Researcher: The target is a bacterial signal transduction histidine kinase-like protein, or possibly one domain of it.

Target sequence: METCPWVVNPHHAAARSRRPRILAADDDPDMRHILLAWLSPRHEIHVLADGEALLDAATEELPDLAIVDVHMPGADGWRVLSELRLRAGPRRMRVLILSGSVDDLEFLAHEDSGADGFLMKPVTRETLLRHVDSLLS

Starting nanobody, numbered sequentially: QVQLQESGGGLVQAGGSLRLSCAASGTTFNIWFMGWYRQAPGKERELVAGIFTGDLTVYADSVKSRFTISRDNAKNTVYLQMNSLKPEDTAVYYCAAKRLGGDGRFYWGQGTQVTVSS

Here is the predicted structure of the unmutated complex.
Amino acid sequence: METCPWVVNPHHAAARSRRPRILAADDDPDMRHILLAWLSPRHEIHVLADGEALLDAATEELPDLAIVDVHMPGADGWRVLSELRLRAGPRRMRVLILSGSVDDLEFLAHEDSGADGFLMKPVTRETLLRHVDSLLS
Amino acid sequence: QVQLQESGGGLVQAGGSLRLSCAASGTTFNIWFMGWYRQAPGKERELVAGIFTGDLTVYADSVKSRFTISRDNAKNTVYLQMNSLKPEDTAVYYCAAKRLGGDGRFYWGQGTQVTVSS
């Protein structure tokens, strides 16, 4: 099914001068452990427990990719996304949304949602890595 | 770059039906969302319906139960079946897509006119 537009096809990434920097936020400690384990072999990844911590880290150094769970206590992940985009300005930063709820779909369809990609939980290692590789290429 | 071509618009009487098609070409790998938007004269463009990877769908409240979005898994094509059309559905209908790595922006088609007469 090579012509299906819905299949993510991980091509080799363009040459990079250093490991890609990823910031991830998720309030579930098991998900944080999984993200760290799956992404750390090939990326500089920092995993944070809430959106405010993510915003603080991005302010110190903007990531190449932010992975955001939109349903975290404290900071609404959609607000976090909007703030990340504002802080990035014209600089290249990709955003991948992880969601456990179909209720998020209308916001993702909004013209200015700011999401570069989307995955519905639960995710597999293969699917996550394919999306990350595509976003960083 | 994704190129989108809408078809299927036209003039129809109230209560009638139309089926819009959107064919994607070019670099169509990694599309994770396709949707239909519409813009009537003097109004802002609004979401009508969208379909995500995994066949998850969304609809505007104004078209729920009357419109159905679907896709052909074997083709790069998304459809909007519009039933029980009302004069208020008159607009230019645009197809849009998002792909991974597209800078978070939509790729847009040129639009197709739908006119519903009373």

Modeller: Every structure and outcome here is a computed prediction, plausible but untested by experiment.

Researcher: What does Ile31→Trp + Gly101→Ser do to the nanobody?

Modeller: It scores far below the starting design, which remains the reference. In CDR1, Ile31 rests against the target's Pro5 and Trp6 and makes a backbone hydrogen bond with Pro5. In CDR3, Gly101's backbone bonds to target Arg94. The variant has no reliable placement, so neither mutation can be singled out.

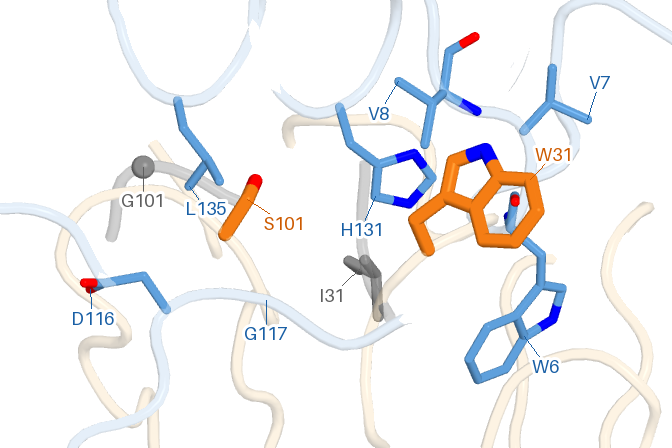
Ile31→Trp + Gly101→Ser overlaid on the earlier pose near target Trp6, Val8 and His131, with old side chains gray, new ones orange and target residues blue. These views use one predicted model apiece and draw its polar contacts as dashes; some don't hold up in repeat predictions, and the text doesn't count them.

Researcher: And Trp32→Phe, also in CDR1?

Modeller: That scores below the reference. Both rings lie against the target's Asp116, Gly117 and Phe118, but tryptophan also donates a hydrogen bond to the Asp116 backbone. Phenylalanine lacks the ring NH, which probably explains the drop.

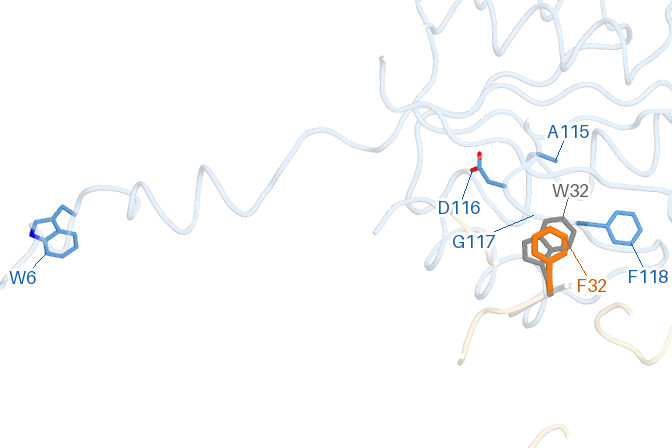
Trp32→Phe beside target Asp116, Gly117 and Phe118.

Researcher: How does Leu56→Gly + Gly104→Val fare?

Modeller: Far below the reference. Glycine gives up nearly all of CDR2 Leu56's contact with target Leu105. In CDR3, Gly104's backbone bond to target Asp116 disappears, and valine only grazes that area. The nanobody shifts, and its Asp103 loses a salt bridge to target Arg94. Either mutation could be responsible.

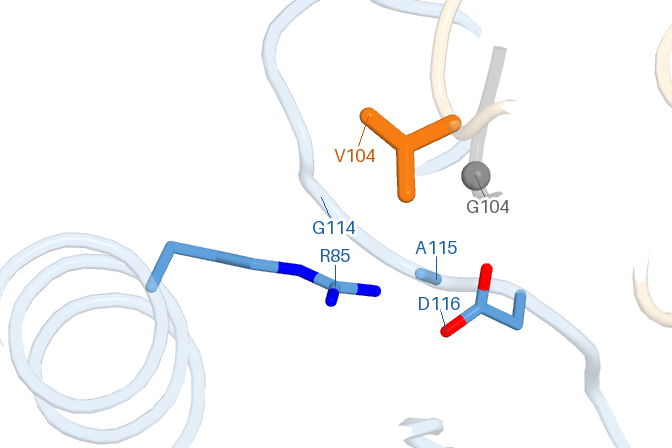
Gly104→Val near target Arg85, Gly114 and Asp116.

Researcher: What about Leu56→Met alone?

Modeller: It scores above the reference and replaces it. Methionine keeps the contact with target Leu105 and reaches Phe118 and Met120, so its flexible, nonpolar chain seems to suit this patch. Elsewhere, the nanobody's Phe52 gains contact with target Ala109, and target Arg94 trades its salt bridge with Asp103 for a bond to the backbone of the nanobody's Gly102.

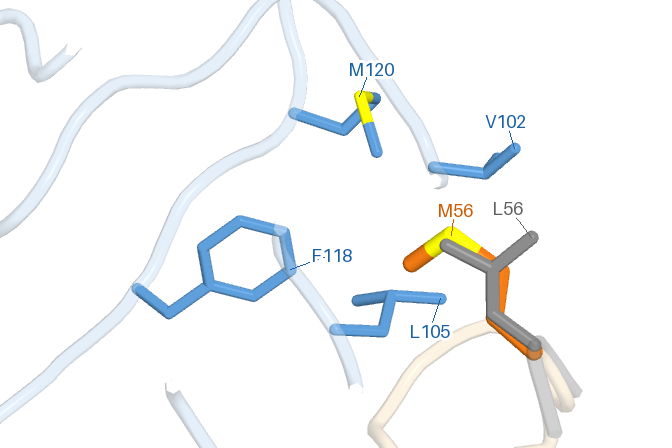
Leu56→Met among target Leu105, Phe118 and Met120.

Researcher: With Met56 in place, what does Phe33→Val do?

Modeller: The design falls far below the reference. Phe33, in CDR1, covers Ala109 on a target helix, while valine makes no lasting contact and is probably too short. The pose moves, and the salt bridge between framework Arg45 and target Glu111 breaks.

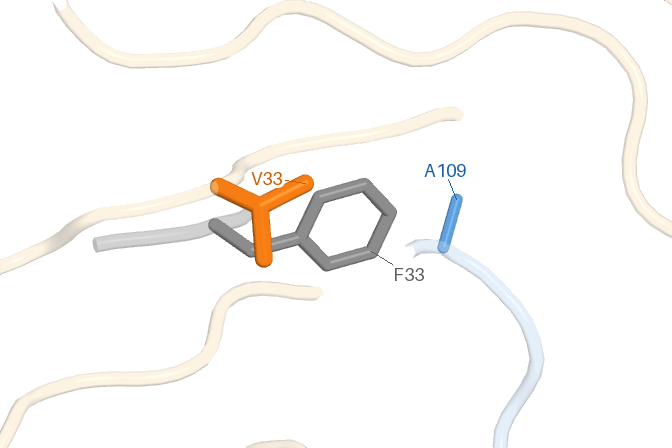
Phe33→Val opposite target Ala109.

Researcher: Does Leu100→Ile, in CDR3, matter?

Modeller: Yes, it scores below the reference. Leucine nestles against the target's helical His131, Ser134 and Leu135, whereas isoleucine keeps only Leu135. The nanobody repositions: its Leu47 and Lys98 gain contacts, but Arg45 loses its salt bridge and Phe52 leaves target Ala109 and Phe118. Branching closer to the backbone may fit this site poorly.

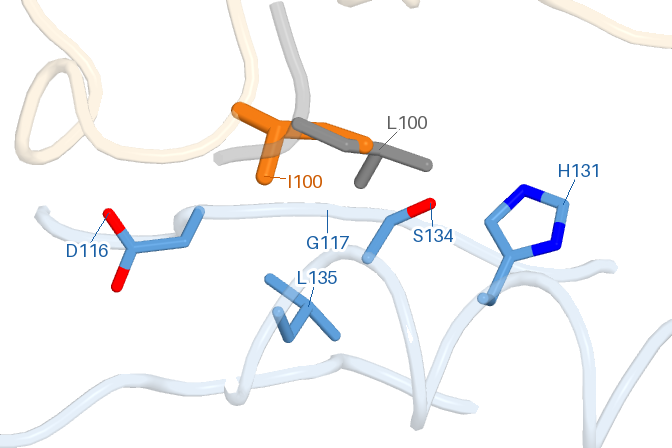
Leu100→Ile beside target His131, Ser134 and Leu135.

Researcher: What comes of Phe29→Ser + Phe33→Leu?

Modeller: This pair scores above the reference, and both mutations carry forward. CDR1 position 29 has no persistent target contact before or after. Leu33 still touches target Ala109, suggesting that leucine has the reach valine lacks. The contacts don't explain the gain, and neither mutation can be credited alone.

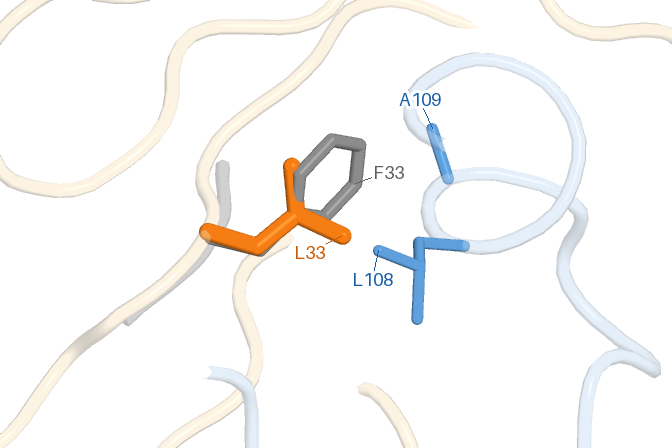
Phe33→Leu next to target Leu108 and Ala109.

Researcher: And Phe52→Trp + Asp103→Leu?

Modeller: The result is far below the reference. In CDR2, Trp52 meets the same target residues as phenylalanine: Leu105, Leu108, Ala109 and Phe118. Asp103 only brushes target Arg94, while Leu103 bonds through its backbone to target Asp116. Some other contacts form, but CDR3 loses the links from Lys98 to target Ala115, Leu100 to target Ser134, and Gly102 to target Arg94. That rearrangement may be the cost, though either mutation could cause it.

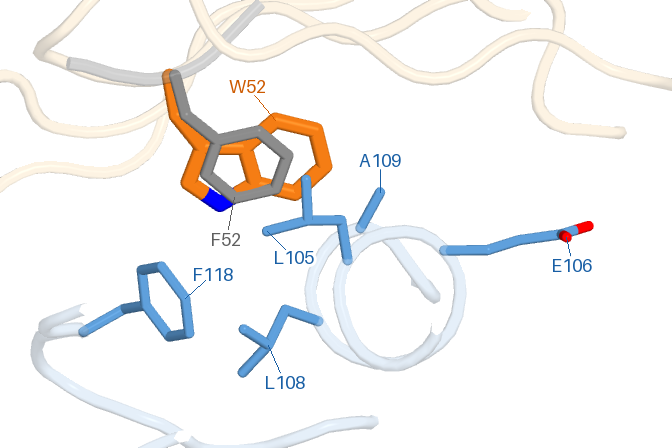
Phe52→Trp against target Leu105, Leu108, Ala109 and Phe118.

Researcher: What happens with Gly101→Phe?

Modeller: It scores below the reference. Glycine hardly meets target Ser134, while phenylalanine leans on Ser137, the target's end residue, and the nanobody's Leu100 gains a backbone bond to target Arg94. These additions don't account for the decline. Perhaps the loop benefits from glycine's flexibility.

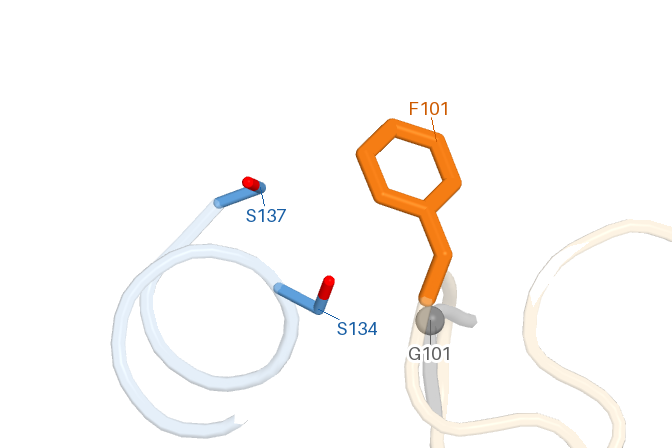
Gly101→Phe near target Ser134 and Ser137.

Researcher: What if position 56 reverts, with Met56→Leu?

Modeller: It scores about level with the reference, so Met56 stays. Both side chains now lie against target Phe118 and Met120. Methionine's earlier advantage seems to depend on the surrounding sequence or pose.

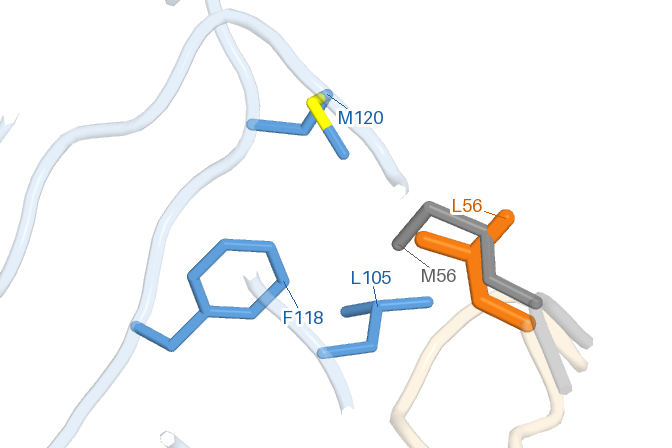
Met56→Leu beside target Phe118 and Met120.

Researcher: How about Gly102→Glu + Phe106→His, both in CDR3?

Modeller: Together they score below the reference. Gly102's backbone bond to target Arg94 goes, and glutamate only skims target Asp116, another acid. Phe106 contacts the target's His110 and Glu111, but histidine keeps just Glu111. CDR1 gains contacts near the target's N-terminus, while Leu100 loses target Ser134. The CDR3 losses may outweigh those gains, but this step can't separate the mutations.

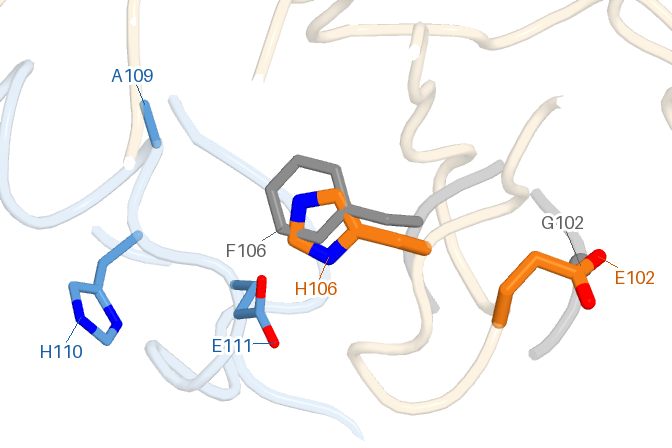
Gly102→Glu + Phe106→His, with target Ala109, His110 and Glu111.

Researcher: What does Val58→Thr do in CDR2?

Modeller: It scores above the reference and takes its place. Threonine, similar in shape to valine, keeps the packing against target Leu105 and Glu106 and adds a hydrogen bond to the Glu106 backbone. That bond is the likely benefit, even though framework Asp61 now sits near the like charge of target Glu106.

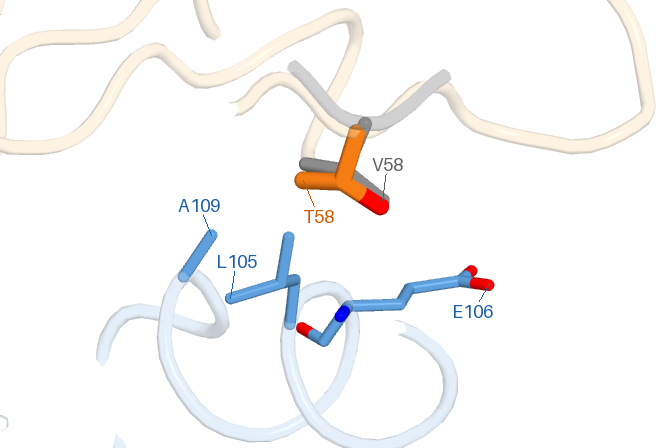
Val58→Thr against target Leu105 and Glu106.

Researcher: On that background, what about Trp32→Phe + Met56→Leu?

Modeller: That lands below the reference. Phe32 loses the bond to the target's Asp116 backbone and the contact with Ala115, while Leu56 keeps target Met120 but loses Phe118. The earlier single mutations point to Trp32→Phe as the likelier cause.

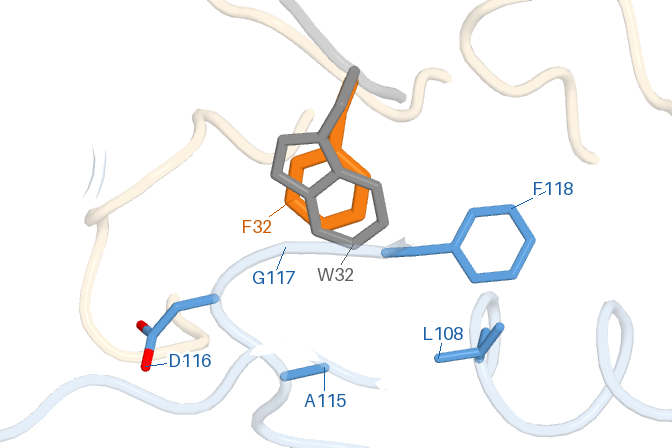
Trp32→Phe beside target Ala115, Asp116 and Phe118.

Researcher: And Gly104→Asp?

Modeller: It scores much the same as the reference, which keeps glycine. By now Gly104 only grazes target Arg94 and Asp116, and aspartate finds no stable partner. The position appears to contribute little in this pose.

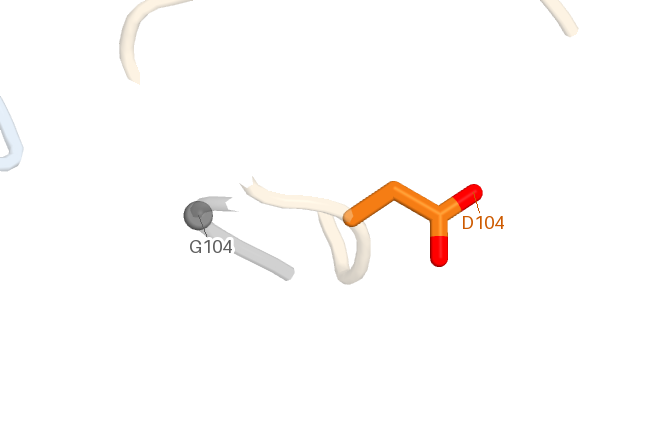
Gly104→Asp, with the old nanobody overlaid on the new pose and no target residue close enough to draw.

Researcher: What is the effect of Leu100→Ser?

Modeller: It scores below the reference. Serine hydrogen-bonds to target Ser134 and still touches Leu135, but loses His131. A small polar group apparently can't replace leucine's broader packing, which isoleucine also fails to match.

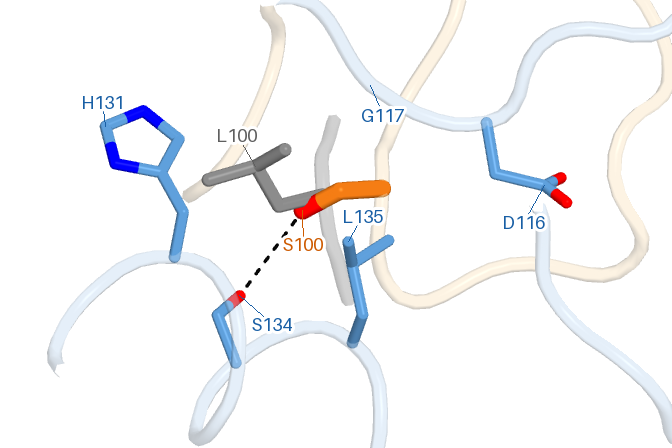
Leu100→Ser beside target His131, Ser134 and Leu135.

Researcher: Which design is best overall?

Modeller: The one carrying Phe29→Ser + Phe33→Leu + Leu56→Met + Val58→Thr. It scores far above the start, with a confidently predicted interface.

Its sequence is: QVQLQESGGGLVQAGGSLRLSCAASGTTSNIWLMGWYRQAPGKERELVAGIFTGDMTTYADSVKSRFTISRDNAKNTVYLQMNSLKPEDTAVYYCAAKRLGGDGRFYWGQGTQVTVSS

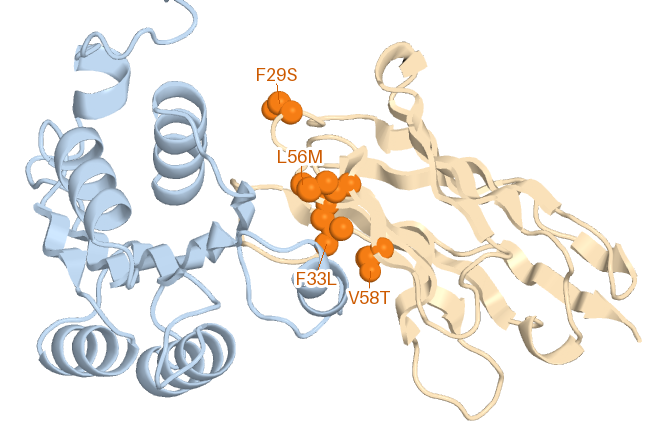
The whole final complex, with the target pale blue, the nanobody pale orange and side chains that differ from the start as orange spheres.

Researcher: So what does this target want from a binder?

Modeller: The predictions favor nonpolar cover over the target's Leu105, Leu108, Ala109, Phe118 and Met120. The nanobody supplies it with Phe52, methionine or leucine at 56, and a side chain at 33 with at least leucine's reach. Leucine at 100 best fits the target's His131, Ser134 and Leu135.

They also favor side chains that pack while bonding to the target's backbone: Trp32 to Asp116 and Thr58 to Glu106. Further support comes from the nanobody's Tyr37 and Lys98 bonding to the backbone of target Ala109 and Ala115, its Arg45 pairing with target Glu111, and its CDR3 backbone at 102 and 103 bonding to target Arg94.

The substitutions to avoid, by these predictions, are phenylalanine at 32 or 101, valine at 33, and isoleucine or serine at 100. Changes at 31, 52, 102, 103 and 106 call for caution, although they appear only in pairs that score below the reference.